# Recognition of an LprI-domain protein by a nanobody

Target, a lysozyme inhibitor LprI N-terminal domain-containing protein: MIRIFLRLFLVLGSTQCLAQKADYELMPKKVLLQMTTVNVLIPQARSQQADFQSAIGEAMASRVASCELRHLEGTTTDSEARVLYFTWGAGQKREKEEVVAKFGNDDYTSAIAKYVDAVSDCLEETILLKKKLLEIAQASP

Starting binder, a 115-residue nanobody: QVQLVESGGALVQPGGSLRLSCAASGFTFSPFLIRWYRQAPGKEREWVAGMIVFFGLSSYEDSVKGRFTISRDDARNTVYLQMNSLKPEDTAVYYCNVISDNIYWGQGTQVTVSS

Computed backbone of the complex, before any changes:
């Protein structure tokens, strides 16, 4: 049982990693970005909203991640979405040199620029909304 | 209360270098996003560079790529803009911008590139 379970776990984990490595050139952009959202955008947005420590904080984190996903869906190419997924969307950040060696500097640089733009736009919008919500909550009797 | 104070702006010859600093004053400085903007006389403020702090990921406006580098000193809670190969077109007031618990702006520091 343990041997079969470990083999199934290793096969599922290894197959998903190896298949994602081997198959991510064939994966649709939407799937690549959705997996990046689950593994990176949502956790990052939660850490950015931890100062709320509340249901408002979770709502703001969901809003940031959804904004970023929509931004990336609208701005990235399929190749750039693969770069983002390979870089850290699979759960661990790879070093720039490894990513550039695989995809080239132009695709890496462009993908990162679009990610930085998405974070910049979406975090700024959400901070302004957060401030408005806090003002409303503090004014309520 | 967090305040951002920029420094390092100066008059420099074309081809020269400057390092701008942006230091936080206040009790807590935990930025998520660091940005540099600039505003030339008679022009709108434009984005120059940005960094997502957690990942150390940086992006640059096309005209400054390869010449400017954004960085952070974790120990000093200070952000930098290293500007190399400066051109007259880089003349502007440079502003530090930080997103953390709020959106913070520095007062600006003047960079003048002239012979």
């Amino acid at each position: 049982m343990i041997r079969i379970f470990l083999r199934l776990f290793l096969v599922l984990g290894s197959t998903q990693c190896l298949a994602q490595k081997a198959d991510y050139e064939l994966m649709p952009k939407k799937v690549l970005l959705q997996m990046t959202t689950v593994n990176v955008l949502i956790p990052q947005a939660r850490s950015q909203q931890a100062d709320f420590q509340s249901a408002i904080g979770e709502a703001m984190a969901s809003r940031v991640a959804s904004c970023e996903l929509r931004h990336l869906e609208g701005t990235t190419t399929d190749s750039e979405a693969r770069v983002l997924y390979f870089t850290w969307g699979a759960g661990q950040k790879r070093e720039k040199e490894e990513v550039v060696a695989k995809f080239g500097n132009d695709d890496y640089t462009s993908a990162i620029a679009k990610y930085v733009d998405a974070v910049s736009d979406c975090l700024e919008e959400t901070i302004l909304l957060k401030k408005k919500l806090l003002e409303i909550a503090q004014a309520s009797p | 209360q967090v305040q951002l104070v920029e420094s390092g702006g100066a008059l420099v010859q074309p081809g020269g270098s400057l390092r701008l600093s942006c230091a936080a004053s206040g009790f807590t400085f935990s930025p998520f996003l660091i940005r540099w903007y600039r505003q030339a006389p008679g022009k709108e403020r434009e984005w120059v560079a940005g960094m997502i702090v957690f990942f150390g990921l940086s992006s640059y406006e096309d005209s400054v790529k390869g010449r400017f580098t954004i960085s952070r000193d974790d120990a000093r809670n200070t952000v930098y803009l290293q500007m190399n190969s400066l051109k007259p077109e880089d003349t502007a007031v440079y502003y530090c911008n930080v997103i953390s618990d709020n959106i913070y702006w520095g007062q600006g520091t003047q960079v003048t590139v002239s012979s």

The site was largely helical. Target W88, I112, Y115, V116 and V119 formed a hydrophobic patch for the binder's CDR2. Target S120 lay against CDR1, which also reached target Q48, while CDR3 met a mixed stretch of aliphatic and charged residues from target L123 to K131.

Structures and binding effects alike were computed with a model, not measured. Each round altered the baseline, meaning the best design up to that point. Numbering is sequential along each chain, not by an antibody scheme, and residues belong to the binder unless marked as the target's.

## The charged edges and CDR1

Round 1 introduced F29H/N102D, and the modelled interaction became stronger. F29 had lacked a stable partner, whereas H29 lay against target D51 and hydrogen-bonded to it. D102 replaced a hydrogen bond to target K131 with a salt bridge, and F55 gained contact with target Q44. Both new side chains suited their charged neighbours, although their contributions were not separated. This design became the baseline.

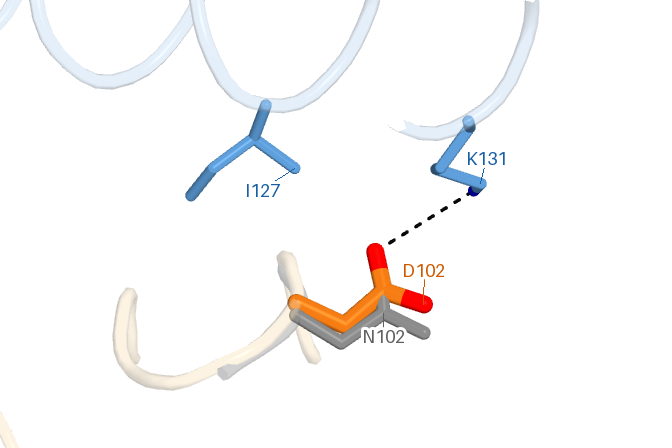
N102D is shown with target I127 and K131, with the old side chain in gray, the new one in orange and target residues in blue. Only one of the repeated predictions is pictured each time, with dashes for its possible hydrogen bonds; only those that persist from model to model count as bonds in the text.

In round 2, F32N was predicted to be neutral. Asparagine rested against target Q48 as phenylalanine had, suggesting that this contact did not require an aromatic ring. The change was not kept.

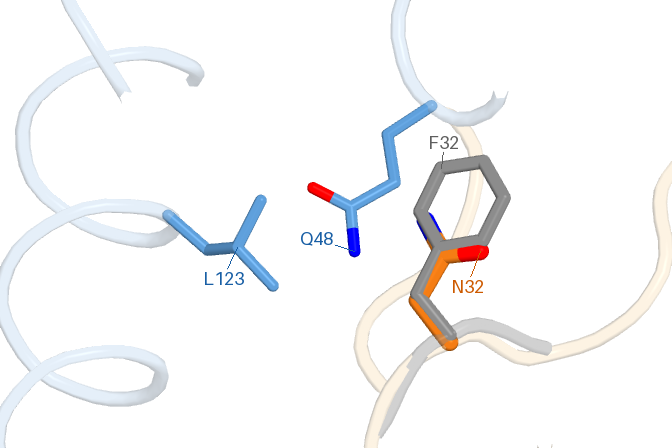
F32N is shown with target Q48 and L123.

## The helix face around target S120

With L33R/S58Y, round 3 gave a design expected to be a much weaker binder. L33 had sat against target S120, and S58 had only grazed target I112 and V116. The variant could not be placed reliably on the target, so crowding by the larger side chains, or a poorly accommodated charge, remained only possible causes. The baseline stood.

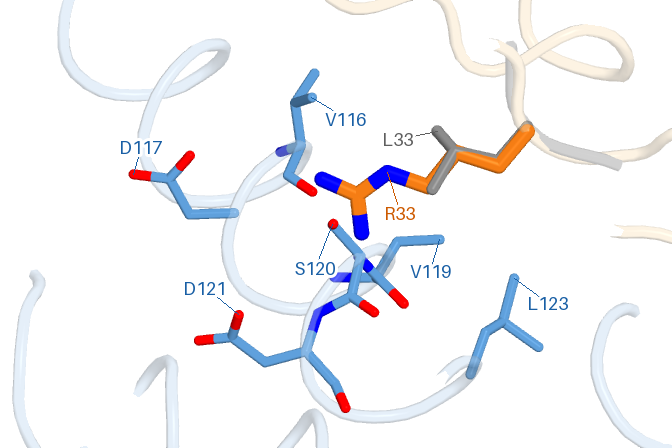
L33R is overlaid on the earlier pose, near target V116, D117, S120 and L123.

Round 4 made L33V/S58T, which left the modelled interaction about as strong as before. Valine preserved the contact with target S120, and threonine stayed at the fringe. R35 lost its hydrogen bond to target S120 without an evident net cost. These conservative changes appeared tolerable, but were not carried forward.

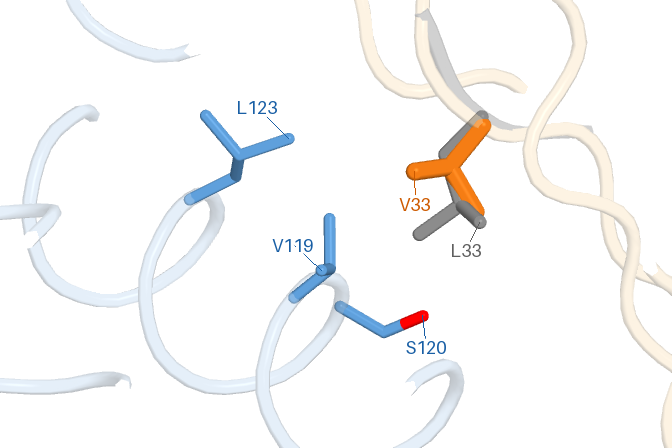
L33V is shown with target V119, S120 and L123.

L33N/R35K/G50Y/D102Y, in round 5, was predicted to be strongly deleterious and was discarded. In the baseline, R35 had hydrogen-bonded to target S120 and formed a salt bridge with target E124, while D102 had paired with target K131. No dependable binding geometry emerged for the variant. It may have disturbed these polar links, or lacked room for tyrosine where G50 had skirted target V116.

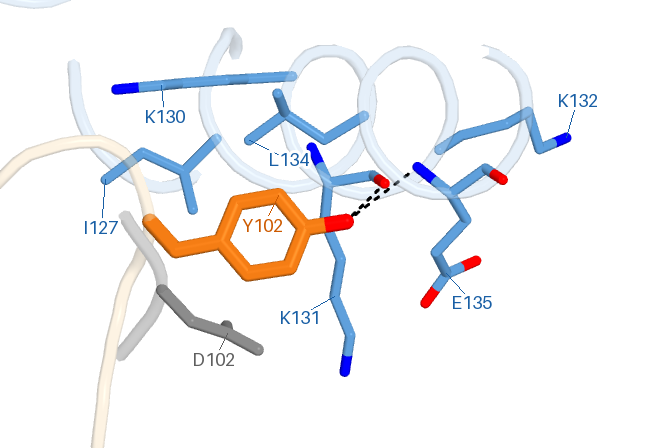
D102Y is shown among target I127, K130, K131 and E135.

## The hydrophobic patch and its borders

The single change L57M in round 6 was predicted to be beneficial. Methionine touched target W88, I112 and Y115 just as leucine had, so the contacts did not explain the gain. Its flexible, unbranched chain may have fitted the patch more closely. M57 entered the baseline.

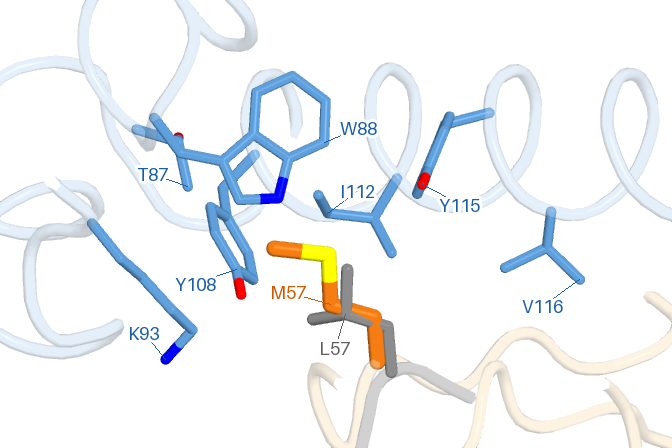
L57M is shown with target residues including W88, I112 and Y115.

Round 7 combined H29F/P31I/F32L/F54S, with little effect on predicted binding. F29 touched target D51 without histidine's hydrogen bond, and I31, like the proline, had no lasting partner. L32 reached target L123 as well as Q48, and S54 replaced ring packing on target Q44 with a hydrogen bond. Elsewhere, D101 gained a backbone hydrogen bond with target K130, while F55 lost its packing against target K93. Gains and losses may have cancelled, and the baseline was retained.

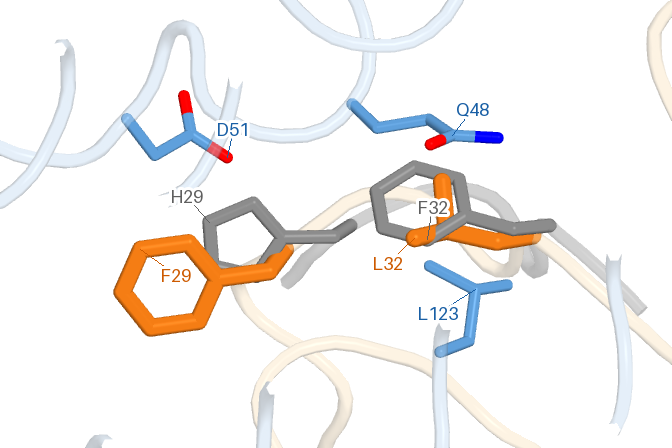
F32L and H29F are shown with target Q48, D51 and L123.

After I52E/F54L/F55V/I103H in round 8, the modelled interaction became much weaker. I52 had covered target Y115, V116 and V119, and F55 had spread across a surface including target V40, W88 and Y115. The variant had no trustworthy placement and was dropped. A carboxylate facing the hydrophobic patch was a plausible liability, though the other changes could also have contributed.

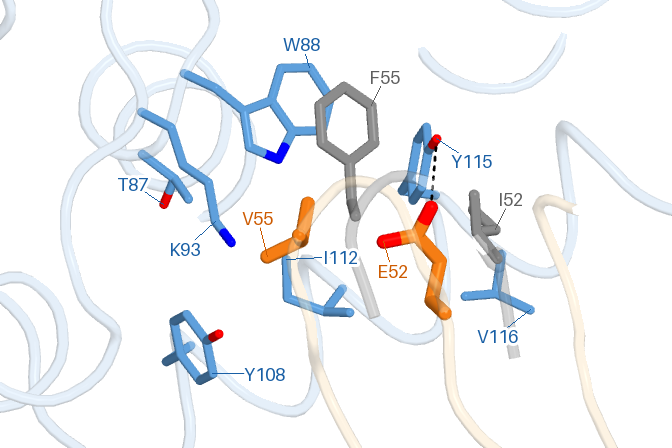
F55V and I52E are shown near target W88, I112, Y115 and V116.

Round 9, S58P/S59G, was predicted to be highly deleterious. S58 had been peripheral, but S59 had rested on target A113 and V116. The new contacts could not be established. Proline restricts the backbone, whereas glycine loosens it and has no side chain, so the pair may have distorted this end of CDR2. Both serines stayed.

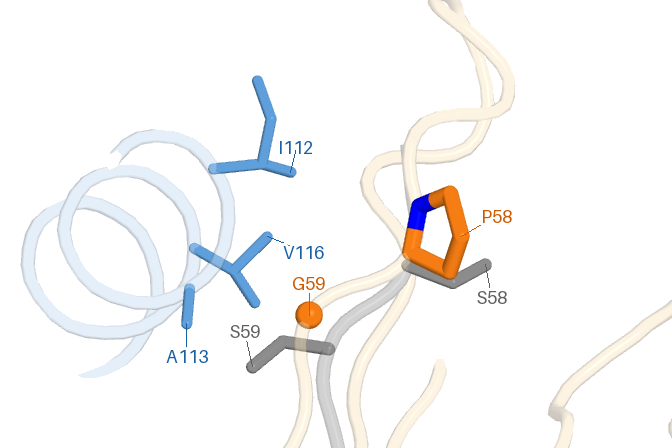
S59G and S58P are shown with target I112, A113 and V116.

## The central helix and the surrounding loops

The round 10 variant, L33P/G50R/S59F/D102T, was expected to be a far weaker binder and was set aside. Its position on the target was uncertain. Judging from the baseline, arginine and phenylalanine added bulk where small residues had approached target V116. Proline may also have strained CDR1, and threonine could not maintain the salt bridge to target K131.

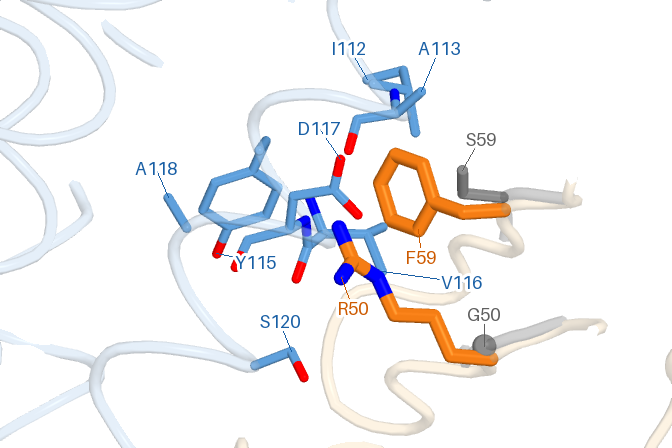
S59F and G50R are overlaid on the earlier pose, near target A113, V116, D117 and S120.

In round 11, F32Y/L33Y/R35I/I99V greatly weakened the modelled interaction. No reliable complex was obtained, and the baseline stood. Isoleucine could not reproduce the polar bonds of R35 with target S120 and E124, and valine shortened the side chain that had met target L123. Tyrosine at position 33 may also have been too large to sit against the helix.

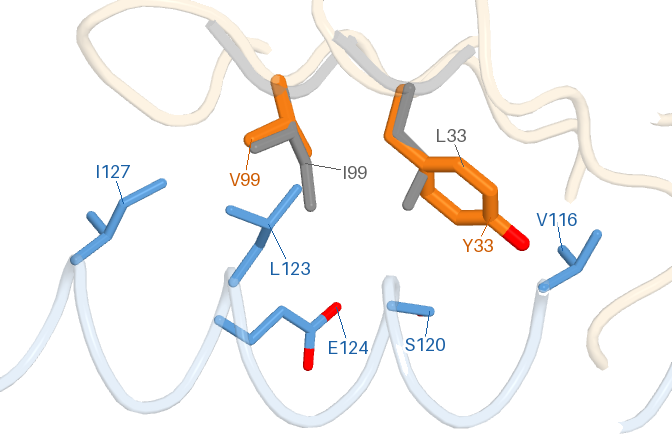
L33Y and I99V are overlaid on the earlier pose, near target S120, L123, E124 and I127.

Round 12 brought F32N/L33Y/D101S/D102S, a set predicted to be severely deleterious. The variant's binding mode was unresolved, and it was not kept. Because F32N alone had been neutral, suspicion fell on the bulky tyrosine facing target S120 and on the loss of negative charge near target K130 and K131.

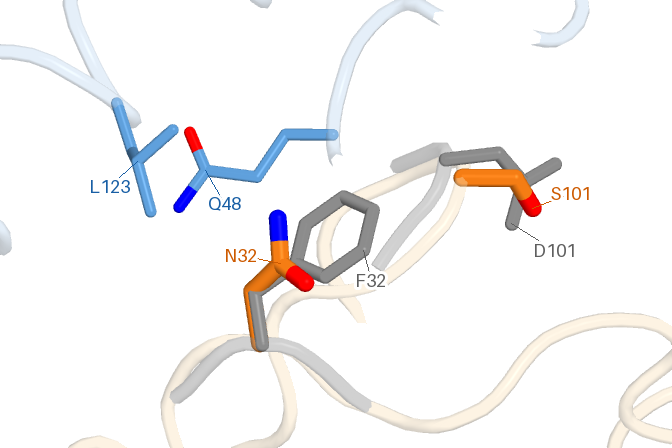
F32N and D101S are overlaid on the earlier pose, with target Q48 and L123.

With H29N/F32Y/G50L/I52N in round 13, the modelled interaction became far weaker, and the baseline remained. No clear arrangement of the new side chains could be predicted. Leucine may have crowded target V116, while N52 would have offered a polar amide to the greasy surface formerly covered by isoleucine. The CDR1 changes could not be excluded as causes.

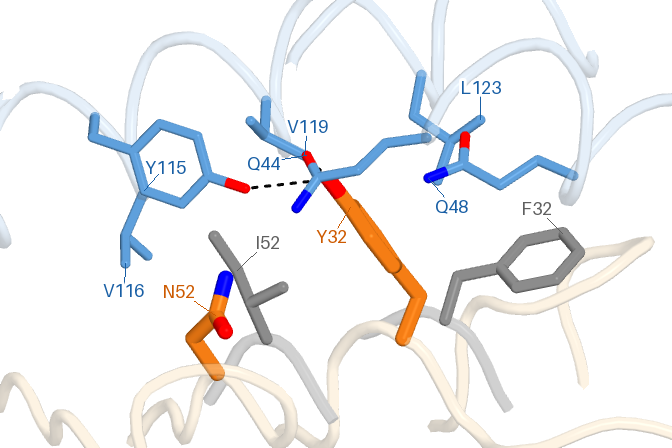
F32Y and I52N are shown near target Q48, Y115, V116 and V119.

H29S/S58T, in round 14, was predicted to be neutral and was not adopted. S29 gave up both the hydrogen bond and the packing with target D51, while T58 only brushed target I112 and V116. Together with round 7, this suggested that histidine's hydrogen bond was dispensable. It pointed indirectly to N102D in round 1, although that change was never tested alone.

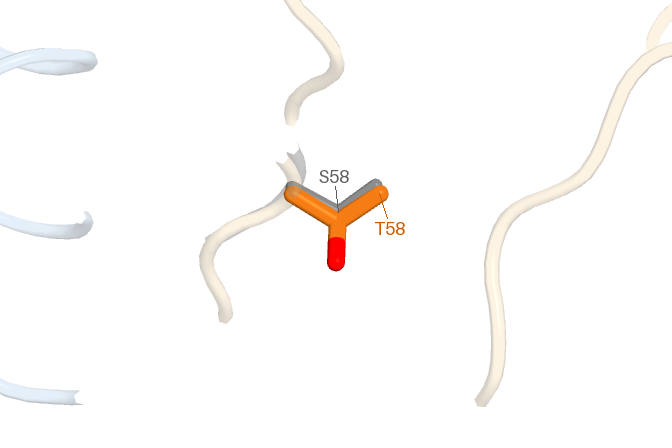
S58T is shown, with no target residue close enough to be drawn.

## The aromatic rim and CDR3

Round 15 applied L33E/F55L/D102S/I103L, giving a design expected to be a much weaker binder. It had no convincing placement and was discarded. Glutamate would have put a charge against target S120, near acidic target D117 and D121, while serine removed the charge paired with target K131. The leucines may also have altered packing near target W88 and I127.

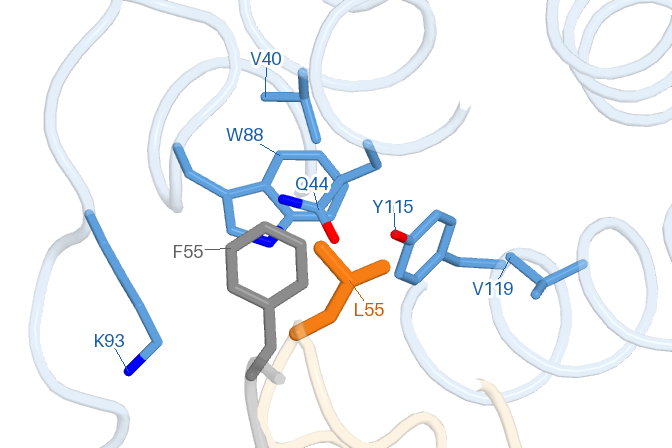
F55L is overlaid on the earlier pose, near target V40, Q44, W88, K93 and Y115.

Round 16 applied F32N/L33V/F55N/M57L, and the modelled interaction grew stronger. N55 exchanged the broad packing of phenylalanine for a hydrogen bond to target Y115, while N32, V33 and L57 kept their predecessors' partners. S59 gained a hydrogen bond to target D117, D101 gained a backbone hydrogen bond with target K130, and I99 shifted from target L123 to E124.

F32N and L33V had appeared in neutral variants, and M57L undid an earlier gain. F55N was therefore a plausible contributor, but the benefit may have depended on the combination settling differently on the target. All four changes passed into the baseline.

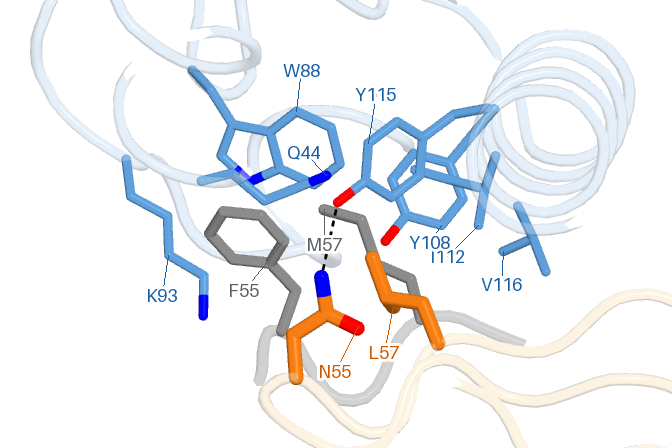
M57L and F55N are shown near target Q44, W88, I112 and Y115.

In round 17, V33L/S58H/S100Y/I103K was predicted to be deleterious. K103 formed a salt bridge with target E124 but lacked isoleucine's contacts with target I127 and L128, and I99 lost contact with target E124. Y100 made a backbone hydrogen bond with target K130 as D101 lost its own. H58 remained marginal, L33 and N32 reached target L123, and H29 touched target A50. The lost CDR3 packing may have outweighed these additions, and the changes were rejected.

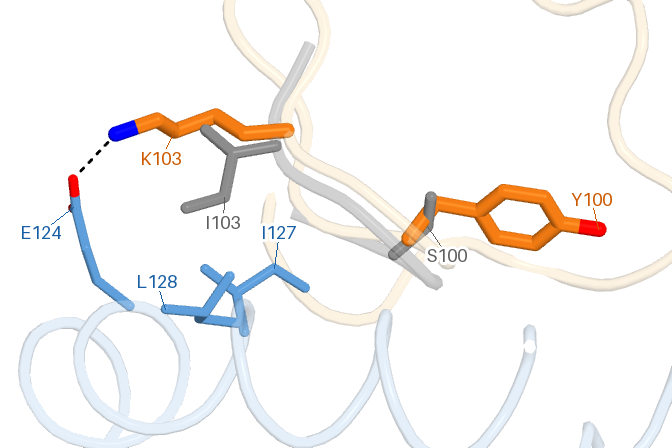
I103K and S100Y are shown with target E124, I127 and L128.

## The interface as a whole

The best design came from round 16 and was expected to be a far stronger binder than the starting nanobody. It carried F29H/F32N/L33V/F55N/N102D, with position 57 restored to leucine, and its interface was predicted with confidence.

Final sequence: QVQLVESGGALVQPGGSLRLSCAASGFTHSPNVIRWYRQAPGKEREWVAGMIVFNGLSSYEDSVKGRFTISRDDARNTVYLQMNSLKPEDTAVYYCNVISDDIYWGQGTQVTVSS

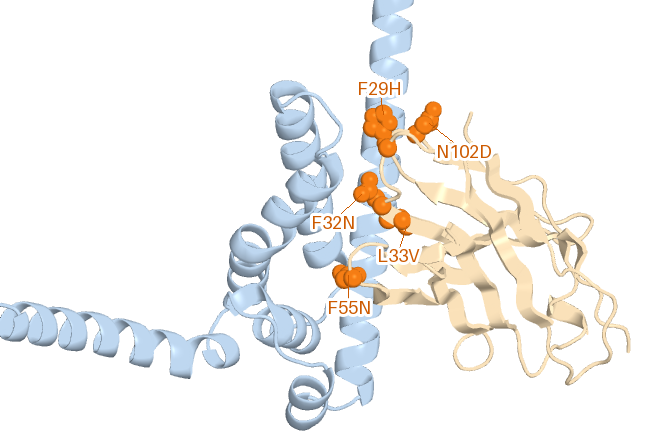
The final complex is shown with the target in pale blue, the binder in pale orange and the side chains that differ from the start as orange spheres.

The predictions favored hydrophobic side chains at three places: I52 against target Y115, V116 and V119, leucine or methionine at 57 against target W88, I112 and Y115, and I103 against target I127 and L128. The preferred design added complementary charges, R35 for target E124 and D102 for target K131, and hydrogen bonds, from N55 to target Y115 and from S59 to target D117. Position 33 suited a modest aliphatic residue, leucine or valine, whereas positions 29 and 32 were more permissive.

The predictions disfavored designs with charged, polar, aromatic or proline residues at 33, bulk at 50, polarity at 52, or replacements for R35, S59, D102 or I103. Those warnings all came from combined changes, so none was established individually. Overall, the favored binder kept small residues close to the central helix, covered its hydrophobic surfaces and matched the charges beside them.